A glutamate on one helix of the target, a putative bacterial pre-16S rRNA nuclease, anchored the amino-terminal end of a 67-residue minibinder through hydrogen bonds. The binder's first and third helices covered much of the remaining site.

Target sequence: MGRALALDIGTKRTGAAITDDLNITAQAVGVHATTGYKSELARVRELMEKYEIDTIIIGHPINMNGSKGKRAIACESIARKLERDVKAKVILWDERLTTVEAEEALVETGASRKKRKQIVDQVAAQLILSSWLASGKTPGL

Starting binder sequence: QESKAQKFARMLLNFLEKNLGKLPKLKQLLKDFKKLVEDILKKGKVTEDDVIEVIEFFIRIQKKLAQ

Computed backbone of the complex, before any changes:
């Protein structure tokens, strides 16, 4: 039974989190610069060499009204390409109930944009992965 | 009725209880986190520091298990 890897794909940075070998916890594994699909593929392959990953969870940044902006469409394209190019199941996972909620909570408190970005970037992939784990969709169990 | 910060705190508690609630090793930490969230749910105004504390506690619980 392999691990799950979550990606929070931004325009310039991608956050990653991975499950433990029992698929119980979500552990952050870094925030890295991205320059496009080739850099995302290289990062995913690097993690797959280090860990036995059979599932990739990509945050799907749909607008709150359900429409798809440029970032959501880009994530869909990356997901299709990864599903073709690596041996793992690739799942798009709705961010509206995780990373968006974290951002909105911080906006409500008056936190600066810089502070919110620092906090959310460090935790976003972990929140995405935790949400997926809580849904009961853990593979092979 | 609940603020966005209160809804977020409740969401994190639900994630941890659903996923890690059966682990005896984390029982006291989850009890402490639940208390933190319950206190936030009673507040009239939730602060930036409250939200940061919730996030840091959420991260710490998962790191504790990985040790």
């Amino acid at each position: 039974m392999g691990r799950a890897l979550a990606l929070d794909i931004g325009t310039k940075r991608t956050g990653a989190a991975i499950t433990d070998d029992l698929n119980i916890t979500a552990q952050a594994v870094g925030v890295h610069a991205t320059t496009g699909y080739k850099s995302e593929l290289a990062r995913v392959r690097e993690l797959m060499e280090k860990y036995e990953i059979d599932t990739i969870i990509i945050g799907h940044p749909i607008n709150m009204n359900g429409s798809k902006g440029k970032r959501a469409i880009a994530c869909e394209s990356i997901a299709r390409k990864l599903e073709r190019d690596v041996k793992a199941k690739v799942i798009l996972w709705d961010e509206r109930l995780t990373t968006v909620e974290a951002e909105e909570a911080l906006v409500e408190t008056g936190a600066s944009r810089k502070k919110r970005k620092q906090i959310v970037d460090q935790v976003a992939a972990q929140l995405i992965l935790s949400s997926w784990l809580a849904s009961g969709k853990t593979p092979g169990l | 009725q609940e603020s966005k910060a209160q809804k977020f705190a409740r969401m994190l508690l639900n994630f941890l209880e659903k996923n890690l609630g059966k682990l005896p090793k984390l029982k006291q930490l989850l009890k402490d986190f639940k208390k933190l969230v319950e206190d936030i749910l009673k507040k009239g105004k939730v602060t930036e520091d409250d939200v940061i504390e919730v996030i840091e506690f959420f991260i710490r619980i998962q790191k504790k298990l990985a040790q």

All structures and binding outcomes here were computed, not measured. Each candidate was built on, and compared with, the best design so far, called the reference.

## Candidate 1: p.Leu65Gln

Binder Leu65, near the end of helix 3, rested against target Thr25. Our model estimated that p.Leu65Gln did not appreciably change binding. Glutamine also reached Thr25, suggesting that this contact did not require leucine. The reference stood.

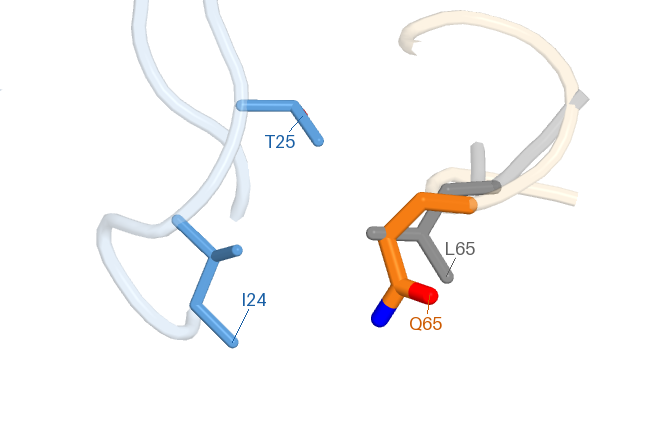
The p.Leu65Gln edit, with the old side chain in gray, the new one in orange, and target Ile24 and Thr25 in blue. Only one of the repeated predictions is pictured each time, with dashes for its possible hydrogen bonds; the text goes by what most predictions agree on, which may be fewer bonds.

## Candidate 2: p.Ile52Ala

Binder Ile52, in helix 3, lay against target Ile119. Following p.Ile52Ala, the binder was predicted to bind less tightly, so isoleucine stayed. No reliable bound arrangement emerged, but alanine was probably too short to preserve the hydrophobic contact.

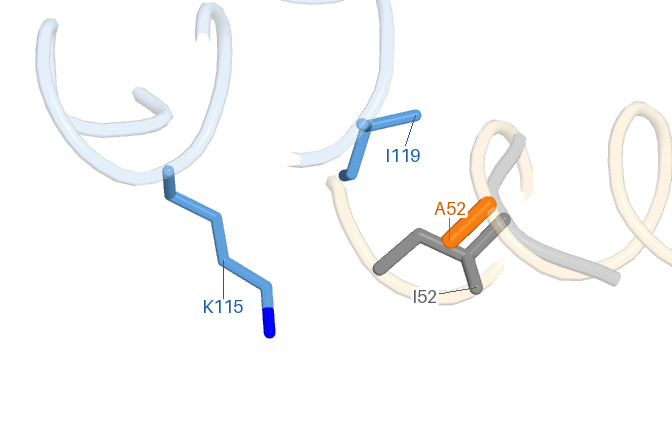
The p.Ile52Ala edit beside target Lys115 and Ile119.

## Candidate 3: p.Glu48Val

Binder Glu48, early in helix 3, touched target Ala111 and formed a salt bridge with Lys115. When placed in the reference, p.Glu48Val shifted predicted binding favorably and was carried forward.

Valine gave up the salt bridge but retained Ala111, whose methyl group may favor a nonpolar neighbor. Elsewhere, binder Asn19 and Leu23 gained contact with target Ala134 and Ile24, respectively, while binder Val51 left target Ala105.

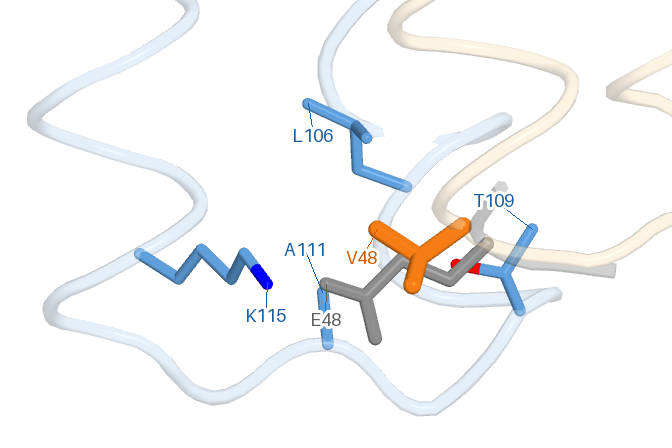
The p.Glu48Val edit with target Leu106, Thr109, Ala111 and Lys115.

## Candidate 4: p.Ala5Lys

Binder Ala5, in helix 1, sat against target Ala105 and shared a backbone hydrogen bond with Glu108, the anchoring glutamate. Our model estimated that p.Ala5Lys greatly diminished binding, and alanine was retained. The complex could not be modelled with confidence. A long, charged side chain probably found no room where a methyl group had fitted.

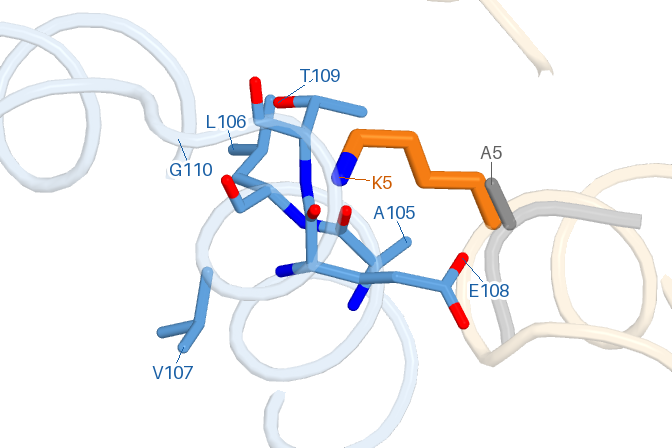
The p.Ala5Lys variant laid onto the reference pose, with target Ala105 through Gly110.

## Candidate 5: p.Ser3Arg/p.Phe15Ser

Ser3, in the binder's opening loop, hydrogen-bonded to target Glu108, while Phe15 in helix 1 covered target Thr98, Ser130, Ser131 and Ala134. Following p.Ser3Arg/p.Phe15Ser, weaker binding was expected, and neither edit was kept.

Arg3 leaned on Glu108 without the hydrogen bond, and Ser15 offered only a hydrogen bond to Ser130. Binder Lys7 gained a salt bridge to target Glu101, but binder Met11 and Leu20 lost target Thr98 and Thr25, respectively. Reduced nonpolar coverage was a plausible cause, although either edit could have been responsible.

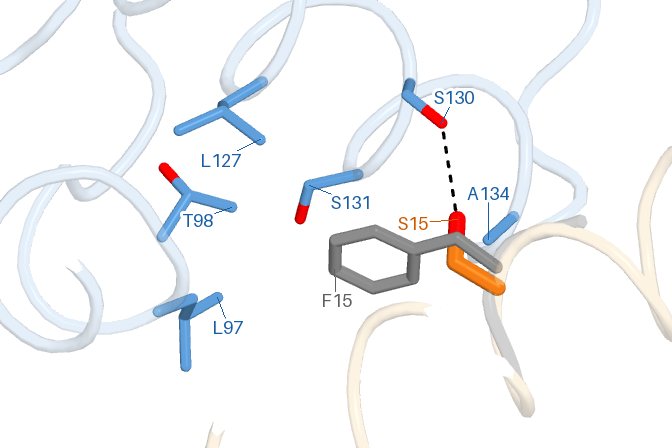
The p.Phe15Ser edit with target Thr98, Ser130, Ser131 and Ala134.

## Candidate 6: p.Phe58Leu

Binder Phe58, in helix 3, pressed against target Leu127. Introduced into the reference, p.Phe58Leu shifted computed binding sharply for the worse and was dropped. The model gave no dependable placement for this candidate. Because leucine is also hydrophobic, the ring's size and shape probably mattered.

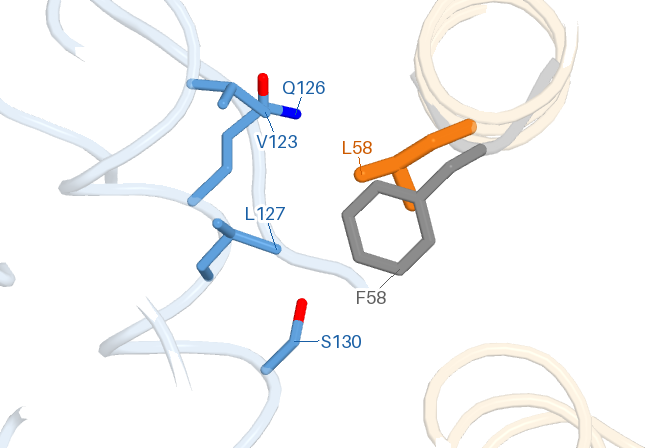
The p.Phe58Leu variant laid onto the reference pose, with target Val123, Gln126, Leu127 and Ser130.

## Candidate 7: p.Ile59Gln

The next binder residue, Ile59, contacted target Val123. Our model estimated that p.Ile59Gln greatly boosted binding, and this candidate became the reference.

Gln59 hydrogen-bonded to the backbone of target Gln122 and to Gln126, against which it also lay. An amide can both donate and accept hydrogen bonds, so it likely satisfied polar groups that isoleucine could not. Binder Phe58 picked up Val123, while binder Lys18 lost its hydrogen bond to the backbone of target Ala134.

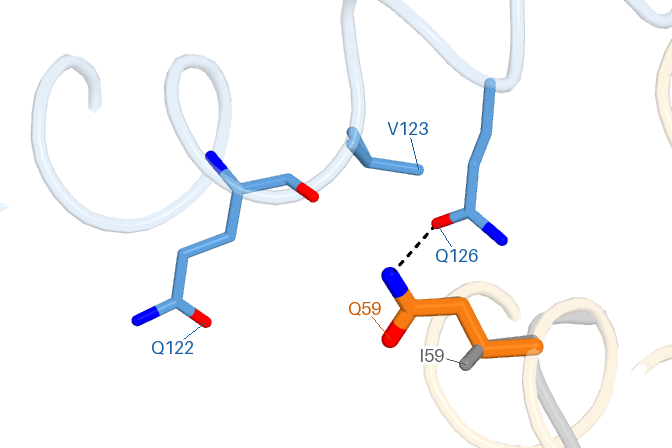
The p.Ile59Gln edit with target Gln122, Val123 and Gln126.

## Candidate 8: p.Gln62Thr

Binder Gln62, in helix 3, touched target Thr25 and Ala26, with backbone hydrogen bonds linking it to Ala26 and Gln27. Following p.Gln62Thr, the binder was predicted to hold the target less tightly, so glutamine stayed.

Thr62 bonded to target Gln126 instead, apparently too short to reach the strand carrying Ala26 and Gln27. Binder Asn19 also lost contact with target Leu133 and its hydrogen bonds to the backbone of Ser130 and Ala134.

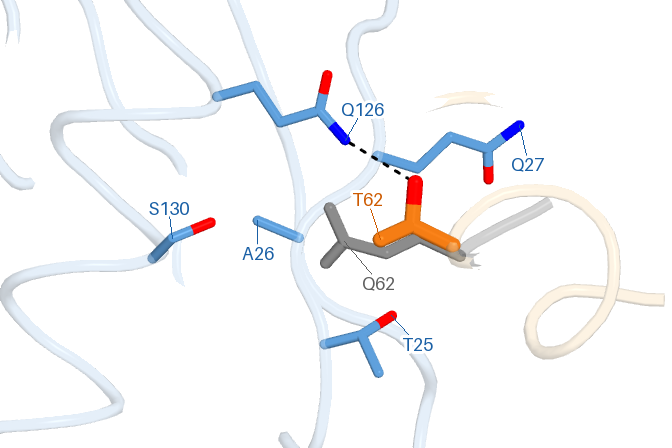
The p.Gln62Thr edit with target Thr25, Ala26, Gln27, Gln126 and Ser130.

## Candidate 9: p.Lys7Arg/p.Phe15Ile

In binder helix 1, Lys7 had no lasting target partner, while Phe15 still covered target Thr98, Ser130, Ser131 and Ala134. Placed in the reference, p.Lys7Arg/p.Phe15Ile shifted modelled binding favorably, and both edits were carried forward.

Arg7 formed salt bridges with target Glu101 and Glu104, as binder Lys4 lost its bridge to Glu104. Ile15 retained Ser130 and Ser131, and binder Gln62 gained a hydrogen bond to Ser130. Arginine's broad charged group may have suited the acidic patch, but neither edit was tested alone.

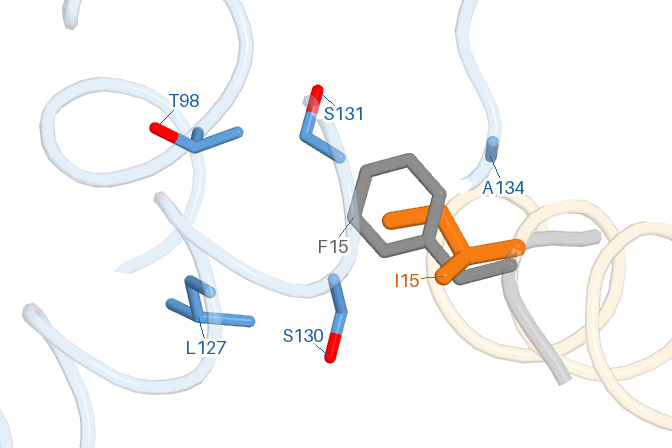
The p.Phe15Ile edit with target Thr98, Leu127, Ser130, Ser131 and Ala134.

## Candidate 10: p.Lys4Pro

Binder Lys4, at the start of helix 1, lay along target Glu104 and Glu108, with a backbone hydrogen bond to the latter. Our model estimated that p.Lys4Pro left binding about the same, and it was not adopted.

Proline, lacking a backbone NH, lost the hydrogen bond but still touched both glutamates, and binder Lys22 reached target Leu141. Helices often accept proline in their first turn, which may explain the tolerance.

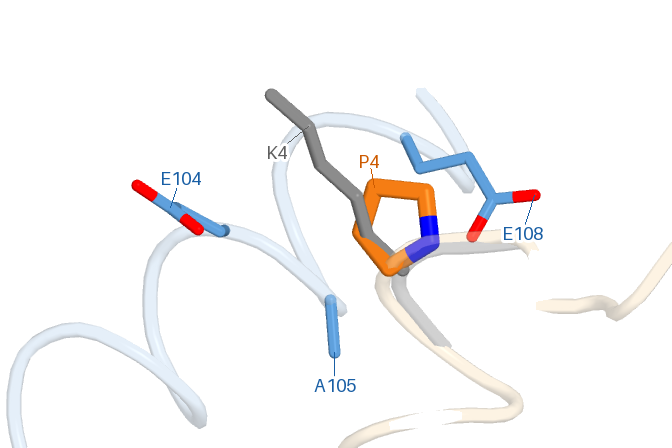
The p.Lys4Pro edit with target Glu104, Ala105 and Glu108.

## Candidate 11: p.Ile52Met

Binder Ile52 still met target Ile119. Following p.Ile52Met, the binder was expected to bind about as tightly as the reference, which stood. Methionine preserved the contact, and binder Lys22 gained target Leu141. Together with the alanine result, this suggested a need for hydrophobic bulk more than for one exact shape.

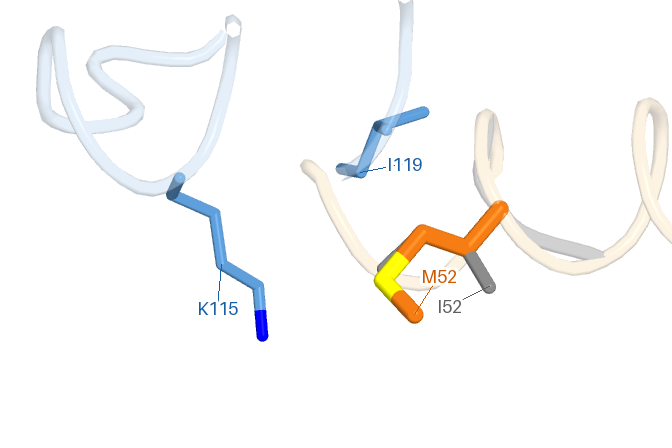
The p.Ile52Met edit beside target Lys115 and Ile119.

## Candidate 12: p.Lys63Ala

Binder Lys63, late in helix 3, only grazed target Gln27. When placed in the reference, p.Lys63Ala left predicted binding roughly where it was and was not kept. Alanine brushed Gln27 just as lightly, so the long side chain apparently contributed little.

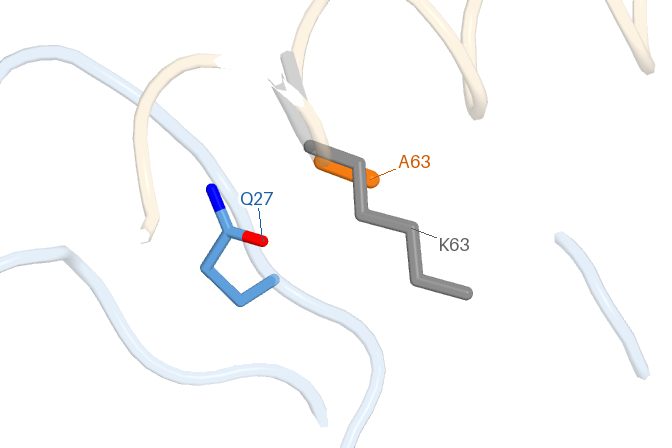
The p.Lys63Ala edit near target Gln27.

## Candidate 13: p.Lys4Tyr

Binder Lys4 remained against target Glu104 and Glu108. Our model estimated that p.Lys4Tyr made little difference to binding, so lysine stayed. Tyrosine preserved these contacts and the backbone hydrogen bond. The position seemed open enough to accommodate very different side chains.

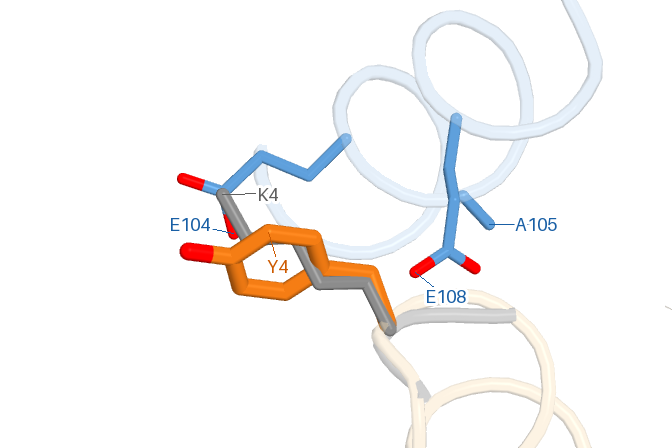
The p.Lys4Tyr edit with target Glu104, Ala105 and Glu108.

## Candidate 14: p.Lys63Gln

Binder Lys63 was still at the edge of target Gln27. Following p.Lys63Gln, predicted binding was about as tight as before, and the reference stood. Glutamine made no persistent target contact, consistent with a peripheral position.

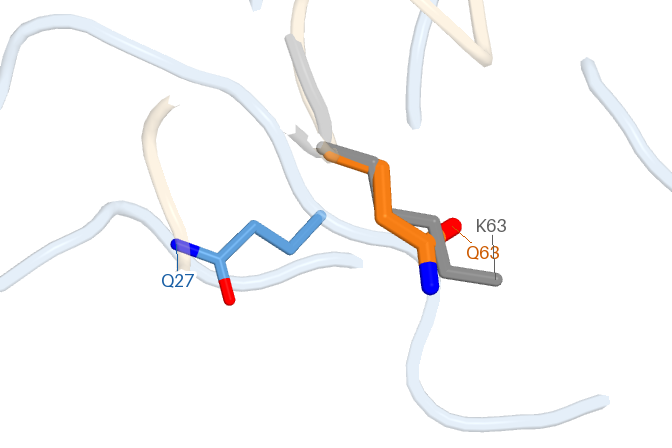
The p.Lys63Gln edit near target Gln27.

## Candidate 15: p.Ile55Phe/p.Gln59Lys

In binder helix 3, Ile55 and Gln59 both touched target Val123, and Gln59 also lay against and hydrogen-bonded to target Gln126. Added to the reference, p.Ile55Phe/p.Gln59Lys shifted computed binding unfavorably and was set aside.

Phe55 spread across target Ala102, Ile119, Val123 and Leu127, whereas Lys59 scarcely met Val123 and Gln126. Binder Phe58 gained Gln126, and binder Arg7 lost its salt bridge to target Glu104. Either the missing hydrogen bond or crowding by the ring could have been responsible.

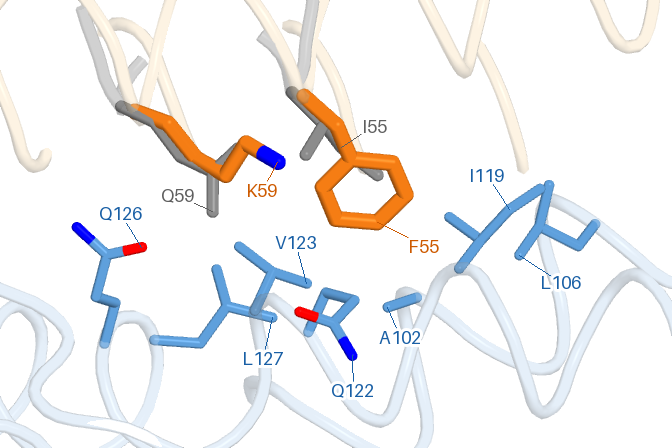
The p.Ile55Phe/p.Gln59Lys edits with target Ala102, Ile119, Val123, Gln126 and Leu127.

## Candidate 16: p.Leu65Gly

Binder Leu65 now rested on target Ile24 and Thr25. Our model estimated that p.Leu65Gly boosted binding, and the edit was kept. Glycine only skimmed Thr25, binder Phe58 lost target Val123 and Ser130, and binder Gln62 lost Thr25. These contact changes did not explain the improvement.

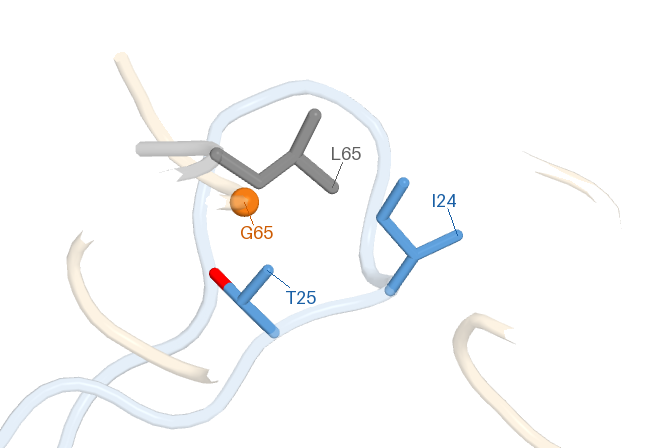
The p.Leu65Gly edit beside target Ile24 and Thr25.

## What the predictions favored

Candidate 16 was the best design overall. It carried p.Lys7Arg/p.Phe15Ile/p.Glu48Val/p.Ile59Gln/p.Leu65Gly and was predicted to bind far better than the start, with a confidently modelled interface.

Final binder sequence: QESKAQRFARMLLNILEKNLGKLPKLKQLLKDFKKLVEDILKKGKVTVDDVIEVIEFFQRIQKKGAQ

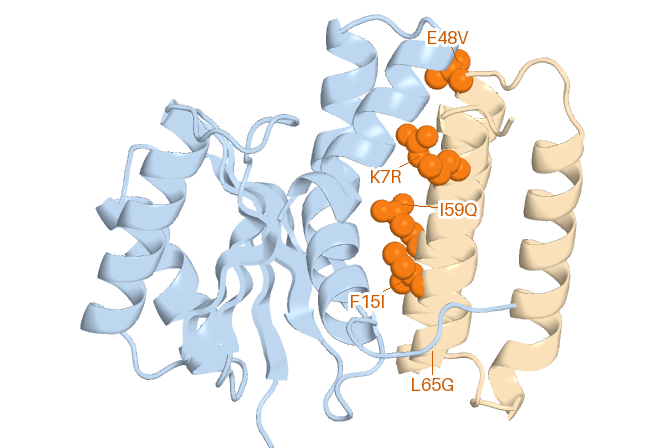
The whole final complex, with the target in pale blue, the binder in pale orange, and side chains that differ from the start as orange spheres.

Along binder helix 3, the predictions favored a nonpolar stretch: valine at 48 beside target Ala111, isoleucine or methionine at 52 against target Ile119, and phenylalanine at 58 on target Leu127. Further along they favored glutamines, at 59 for hydrogen bonds to target Gln122 and Gln126, and at 62 to reach the target strand at Ala26 and Gln27.

In helix 1, they favored a small residue at 5 against target Ala105 and, as a pair, arginine at 7 by the target's glutamates with isoleucine at 15. Binder Phe8 also lay in the interface but was never varied. Positions 4 and 63 tolerated each replacement tried, and glycine did best at 65.

The changes to avoid were shrinking binder residues 52, 58 or 62, placing lysine at 5, and the combinations p.Ser3Arg/p.Phe15Ser and p.Ile55Phe/p.Gln59Lys.